The binder covered a largely helical surface of its target, a DUF2383 domain-containing protein, where methionines, leucines, a phenylalanine and a tryptophan lay among small serines and glycines and several charged side chains. Every structure described here was predicted, and every change in binding was computed from those modelled interfaces rather than measured.

Target sequence: MKDDCTLLNHIRQTTEMGVEGIDSVMEYADGSFRQALEQQRTEYRKLHDSADTLLRRHNGVPEDLSSFAKWSSELSAGLKTMMDSSQSNLARMMIEGSTMGVTKSLQTMKTCDVRDKAVSNLAEKLLATEQANIDQMKTFL

Starting sequence of the 74-residue minibinder: ESLYEKLEKSGYSDEKKEVLKEIFEYVEEKSKSTNSKKIEIVEKVLEKVLKEGGSVSYYALEFLKFRVQMFLNQ

Structure prediction before any mutation:
Amino acid sequence: MKDDCTLLNHIRQTTEMGVEGIDSVMEYADGSFRQALEQQRTEYRKLHDSADTLLRRHNGVPEDLSSFAKWSSELSAGLKTMMDSSQSNLARMMIEGSTMGVTKSLQTMKTCDVRDKAVSNLAEKLLATEQANIDQMKTFL
Amino acid sequence: ESLYEKLEKSGYSDEKKEVLKEIFEYVEEKSKSTNSKKIEIVEKVLEKVLKEGGSVSYYALEFLKFRVQMFLNQ
Repeated sequence: MKDDCTLLNHIRQTTEMGVEGIDSVMEYADGSFRQALEQQRTEYRKLHDSADTLLRRHNGVPEDLSSFAKWSSELSAGLKTMMDSSQSNLARMMIEGSTMGVTKSLQTMKTCDVRDKAVSNLAEKLLATEQANIDQMKTFL
Repeated sequence: ESLYEKLEKSGYSDEKKEVLKEIFEYVEEKSKSTNSKKIEIVEKVLEKVLKEGGSVSYYALEFLKFRVQMFLNQ
């Protein structure tokens, strides 16, 4: 139960990070690259909502990233004019973010003794989603 | 006053301080090879984080570290 909530909060936070990362680069994206980012953002929101629902069922306390969103937005705004906004560089940044998501998720899954199969299945779905996102972004390098 | 000196006054727990020190070390390393205006912008954000009185969660600091790394790794 405690480990179930830890993994669920990790999923919520990783997907919040995914949405924030996409939103920070969306204004530079067009064409099929933009469509891919919009699709990835939708998938992150679905995973977030699923993890949130399970967290509530486990009576878990949400560990919010609201202060992170503020500071991340300030970084993005402050760096806007110095950003390498080429599609290749933005795709590289997305790949790096998704790779961190994979490694942090694997580490968290190894240290958590999760009892609820729905929680472990959702974590596996996050891993598959992050890997698919990496593969998709490679086509834009 | 350095970011490290501000950190000591910041109200962050020891665990959170270690994450912030990792961010400061990364910024220091990258300042050798990165546009000084980028470094200044990042440092200004870190100063604001230090003024939060220790309230930024451990997870939020870990993600901030990653975000700083991503932006400075261009």

The binder's third helix ran along the target from Trp71 to Met82, while its fourth helix reached target residues including Met17, Phe68, Met93 and Met100. Each mutant was made from the current lead, the best design up to that point, and compared with it. The starting design was the first lead.

The first mutant, E62I, replaced a fourth-helix glutamate that formed a salt bridge with target Lys104. It was predicted to diminish binding sharply. The binder could no longer be placed reliably on the target, so there were no new contacts to inspect. A branched, nonpolar side chain may have been a poor neighbour for the lysine's positive charge.

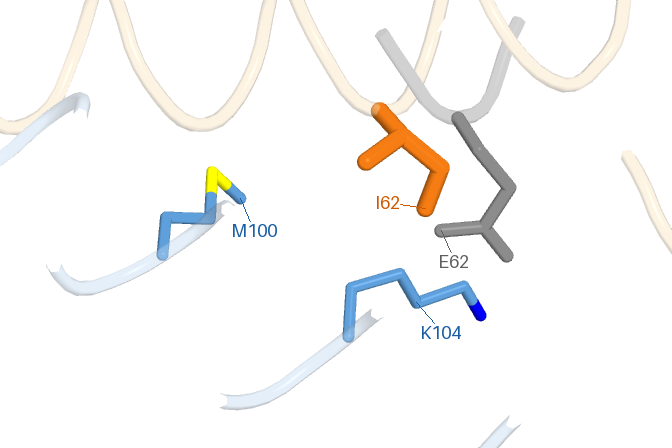
E62I beside target Met100 and Lys104, with the old side chain in gray, the new one in orange and target residues in blue. Here and below, any dashes link polar atoms that lie close in one sampled model; some don't hold up in repeat predictions, and the text doesn't count them.

In the third helix, V42S put a serine in place of a valine that rested against target Leu75. Predicted binding diminished. The serine only grazed target Met82, and binder Lys38 and Ile41 both lost contact with target Leu79. A small hydroxyl-bearing side chain probably offered too little to this hydrophobic stretch.

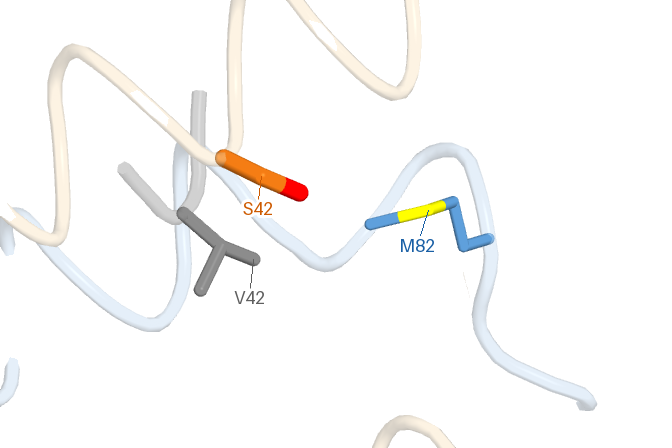
V42S near target Met82, with the old binder laid onto the new pose.

V42M exchanged the same valine, the partner of target Leu75, for a longer and more flexible side chain. Predicted binding was essentially unchanged, and the current lead kept its valine. Methionine preserved the Leu75 contact, which suggested, alongside the serine result, that nonpolar character mattered more here than exact shape.

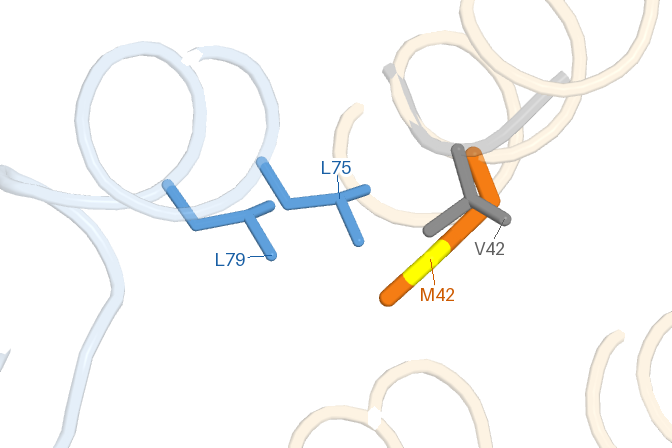
V42M with target Leu75 and Leu79.

The next mutant combined V45Y and F63V. Binder Val45, in the third helix, had touched target Trp71, Glu74 and Leu75, while Phe63, in the fourth, had spanned target Gln13, Met17, Leu65, Phe68 and Met100. The pair was predicted to diminish binding. The tyrosine kept Trp71 and Leu75 and hydrogen-bonded to the Trp71 backbone, but the new valine reached only Met17 and Phe68. Its shorter reach was a plausible cost, although neither substitution was tested alone.

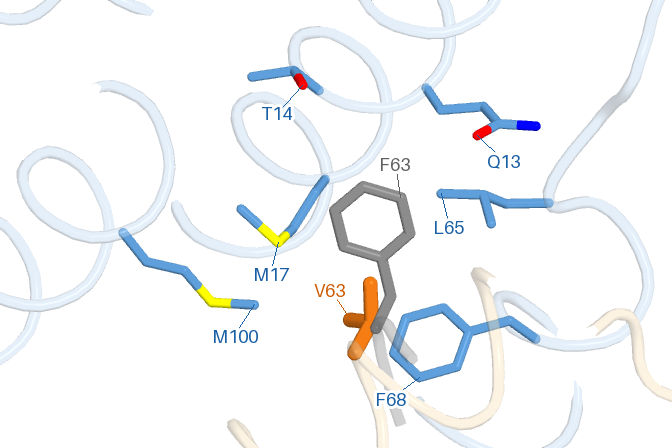
F63V among target Gln13, Thr14, Met17, Leu65, Phe68 and Met100.

I41Y and A60L together enlarged two binder side chains: Ile41, which lay over target Gly78 and Leu79, and Ala60, which just brushed target Leu65, Ser67 and Phe68. Modelled binding diminished. The tyrosine hydrogen-bonded to the target backbone at Glu74 and Gly78, and the leucine met target Met17 and Phe68, but the third helix gave up contacts with target Trp71, Leu75 and Leu79. The added bulk may have made new contacts at the expense of existing ones.

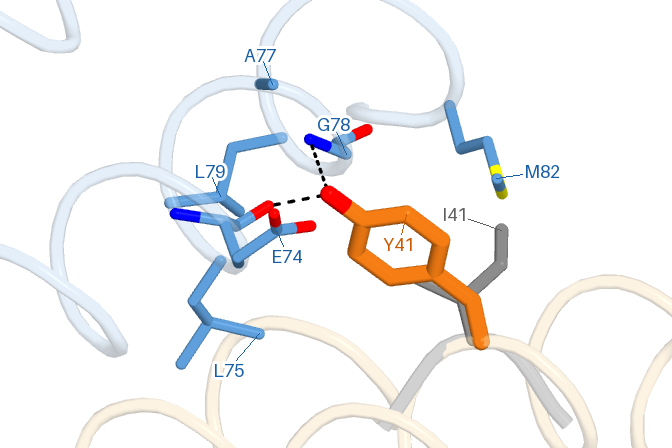
I41Y against the target helix around Glu74, Gly78, Leu79 and Met82.

Another mutant paired V45I, at the valine touching target Trp71, Glu74 and Leu75, with R67G, at a fourth-helix arginine that hydrogen-bonded to target Ser24 and Ser72. It was predicted to diminish binding greatly, and no dependable model of the complex emerged. Glycine cannot make those side-chain bonds and tends to destabilize helices, making it the likelier cause, though the isoleucine could have contributed.

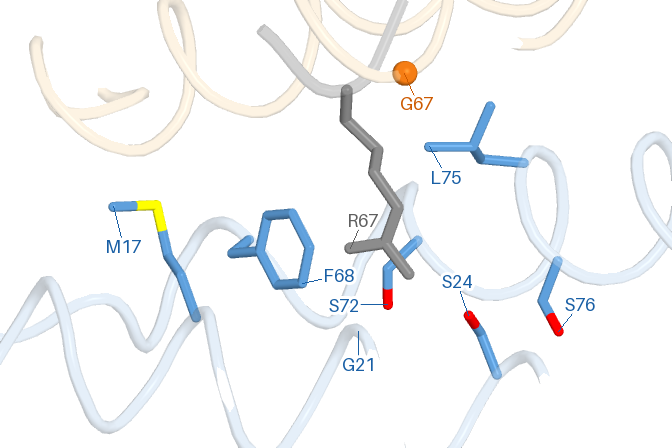
R67G with nearby target residues, including Ser24, Phe68, Ser72 and Ser76.

E52Q and R67Q swapped two charged binder residues for glutamine. Glu52 had leaned on target Trp71, and Arg67 had linked target Ser24 and Ser72. Together the substitutions diminished computed binding. Binder Gln52 still touched Trp71, while Gln67 lay against target Phe68 and Leu75 and bonded to Ser72 but not Ser24. Glutamine may have been too short to link both serines, but that could not be separated from the loss of either charge.

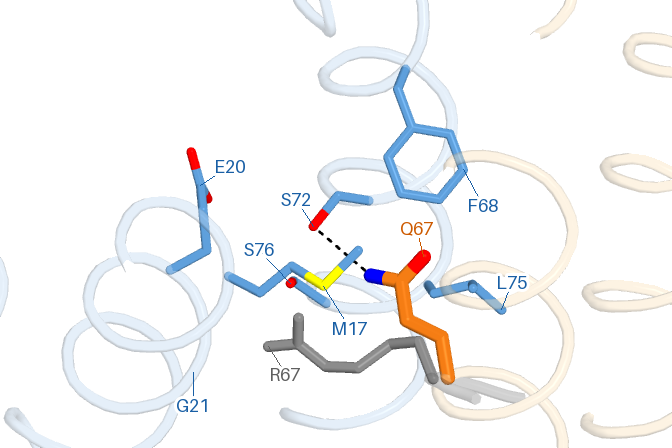
R67Q with target residues including Phe68, Ser72 and Leu75.

Near the end of the fourth helix, M70F replaced a methionine that contacted target Met93. This was predicted to boost binding, and the mutant became the current lead. The phenylalanine kept Met93 and added target Arg92, perhaps because a rigid ring offered a broad face to both long side chains. Elsewhere, binder Tyr59 gained contacts with target His10 and Thr14, while the salt bridge to target Lys104 disappeared. That bridge alone was therefore unlikely to explain the E62I result.

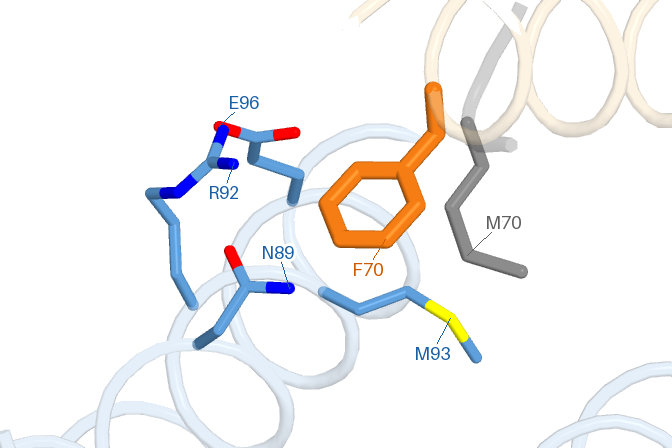
M70F beside target Asn89, Arg92, Met93 and Glu96.

F70L then exchanged the new ring, which rested on target Arg92 and Met93, for an aliphatic side chain. Predicted binding diminished, so the phenylalanine stayed. Leucine touched target Met93 and Glu96 but not Arg92, suggesting that this site rewarded the ring's size or flatness beyond hydrophobicity alone.

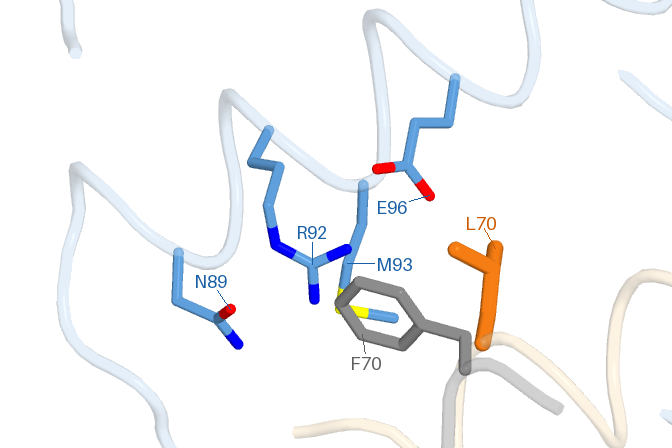
F70L beside target Asn89, Arg92, Met93 and Glu96.

R67H changed only the binder's arginine, which in the current lead hydrogen-bonded to target Ser24, Ser72 and Ser76. The substitution was predicted to diminish binding severely. Histidine made none of those bonds and merely skimmed target Leu75 and Met93. The serine cluster appeared to need a long side chain with several hydrogen-bond donors, a reading that also fitted the earlier glycine and glutamine mutants.

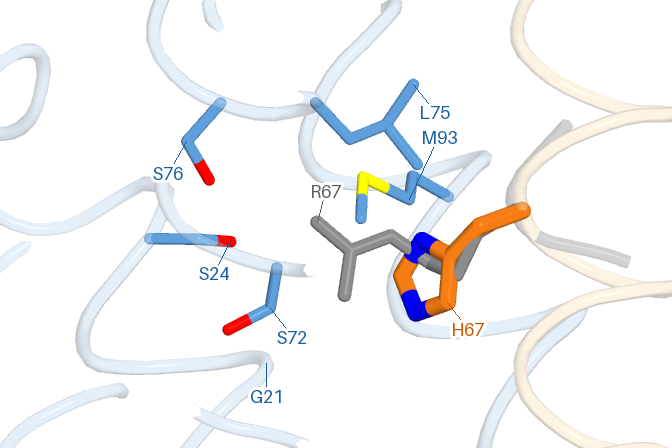
R67H with target residues including Ser24, Ser72, Leu75, Ser76 and Met93.

Y59H and F70V altered opposite ends of the fourth helix. Binder Tyr59 had touched target His10, Gln13, Met17 and Lys104 and hydrogen-bonded to Thr14, while Phe70 had covered target Arg92 and Met93. Computed binding diminished steeply, and the binder's position became uncertain. Shrinking both aromatic residues may have loosened the helix at each end, but the share due to each was unknown.

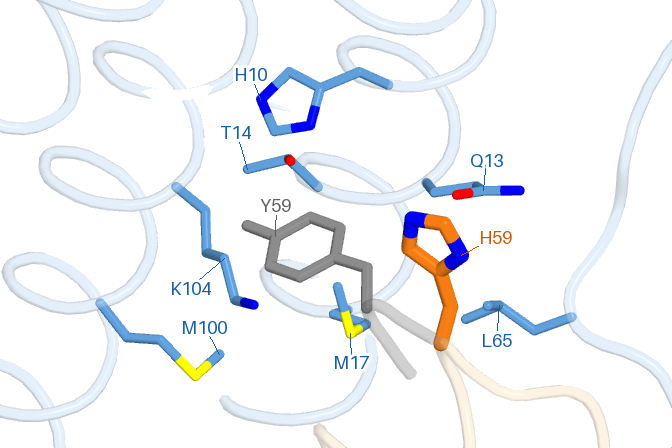
Y59H among target residues including His10, Gln13, Thr14, Met17 and Lys104.

In the middle of that helix, F66H replaced a phenylalanine lying against target Glu96 and Gly97. The mutant was predicted to diminish binding. Histidine touched target Met100 instead, and binder Tyr59 lost its hydrogen bond to target Thr14. Glycine leaves a shallow spot on a helix surface, which the smaller, more polar ring probably covered less well.

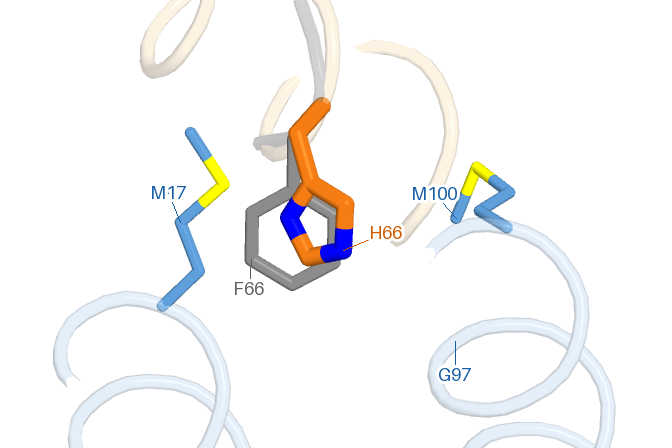
F66H near target Met17, Gly97 and Met100, with the old binder laid onto the new pose.

S55L lay in the loop between the two contacting helices, where the serine made only glancing contact with target Ser66. It diminished predicted binding. The leucine found no consistent partner, and binder Tyr59 traded target His10 and Thr14 for Glu63 and Leu65. The contacts offered no clear explanation for the loss.

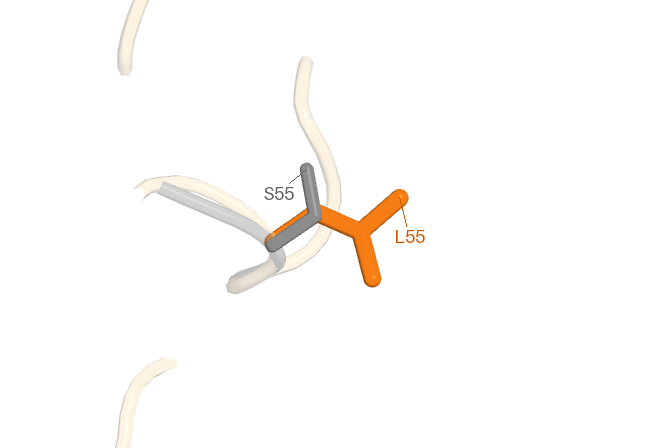
S55L with the old binder laid onto the new pose and no target residue close enough to be drawn.

F66E placed a negative charge where the binder's ring met target Glu96 and Gly97. Modelled binding diminished. The glutamate lay against target Lys104, the binder shifted, and its Lys38 and Ile41 came away from target Leu79. Repulsion from Glu96 may have contributed, but the simplest reading of both the histidine and the glutamate was a preference for a large nonpolar side chain.

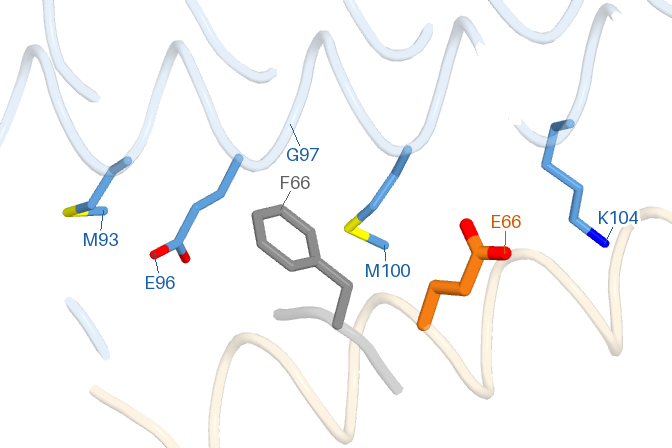
F66E with target Met93, Glu96, Gly97, Met100 and Lys104.

F63M replaced a phenylalanine that, in the current lead, contacted target Met17, Phe68 and Met100. The substitution was predicted to boost binding and was carried forward with M70F. The binder settled into a shifted position, with the methionine keeping Met17 and Phe68, leaving Met100 and adding target Gln13, Glu16 and Leu65. A long, flexible chain probably followed this uneven surface better than a rigid ring, while supplying reach that valine had lacked.

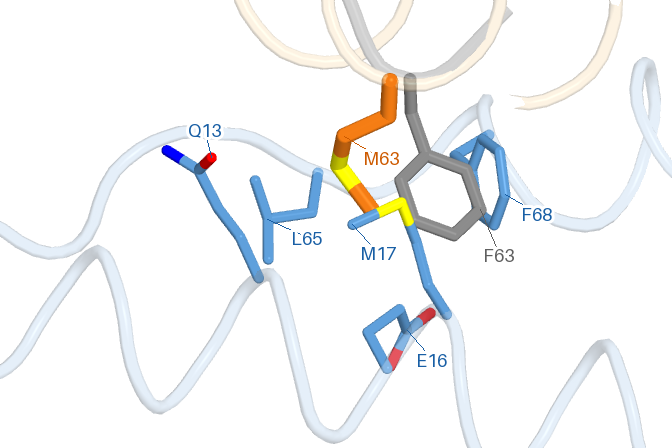
F63M among target Gln13, Glu16, Met17, Leu65 and Phe68, with the old binder laid onto the new pose.

A60P and L64F changed residues one turn apart in the fourth helix. Binder Ala60 now rested on target Ser67 and Phe68, and Leu64 on target Trp71. The pair boosted predicted binding, making this mutant the current lead. The proline touched Phe68 and Trp71, and the phenylalanine spanned Trp71 and target Leu75. Binder Glu52 also gained a hydrogen bond to Trp71 and a salt bridge with target Lys70. Fuller enclosure of the tryptophan was a likely reason, and proline is often tolerated near the start of a helix, but neither substitution could be credited alone.

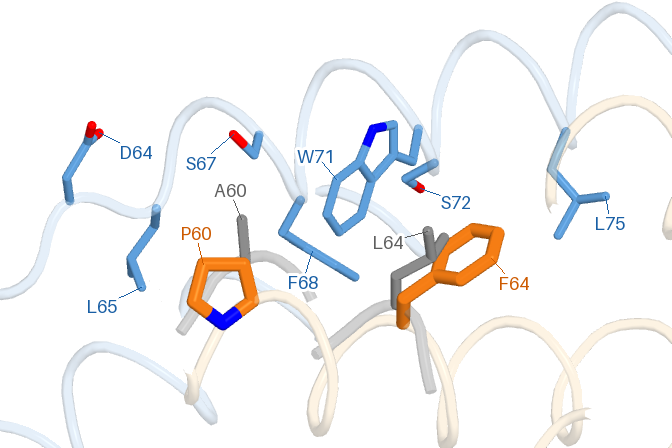
A60P and L64F with target residues including Ser67, Phe68, Trp71 and Leu75.

That mutant was the best design overall. Its accumulated substitutions, A60P, F63M, L64F and M70F, were predicted to boost binding greatly over the starting design, and its interface was modelled with confidence.

Final sequence: ESLYEKLEKSGYSDEKKEVLKEIFEYVEEKSKSTNSKKIEIVEKVLEKVLKEGGSVSYYPLEMFKFRVQFFLNQ

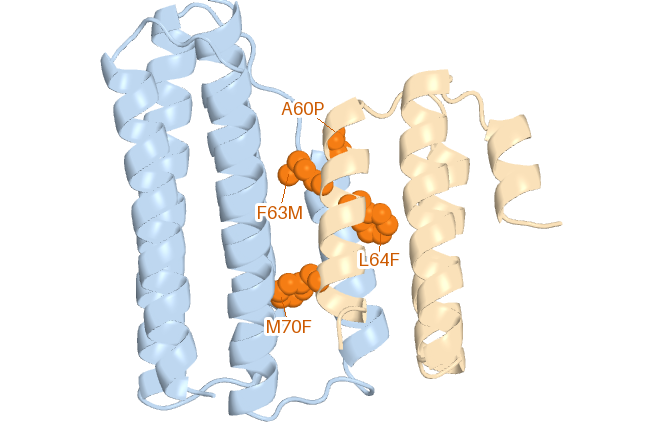
The whole final complex, with the target in pale blue, the binder in pale orange and the side chains that differ from the start as orange spheres.

Against this target, the predictions favored broad hydrophobic contact around a polar anchor, binder Arg67, which in the final model hydrogen-bonded to target Ser72 and the backbone of target Met17. Along the binder's fourth helix, they favored a flexible methionine at 63 against target Met17 and Phe68, phenylalanine at 66, an aromatic ring at 70 against target Met93, and the Pro60 and Phe64 pair around target Trp71. The third helix was best left nonpolar at 41, 42 and 45, facing target Leu75 and Leu79, with valine or methionine serving about equally at 42. Binder Lys48, Glu52 and Glu62 supplied complementary charges for target Glu74, Lys70 and Lys104, respectively.

The predictions disfavored shortening Arg67, putting polar residues at 42 or 66, and introducing isoleucine at 62 or leucine at 55 or 70. Tyrosine at 41 or 45, histidine at 59 and valine at 63 or 70 also fared poorly, although each was seen only alongside another substitution.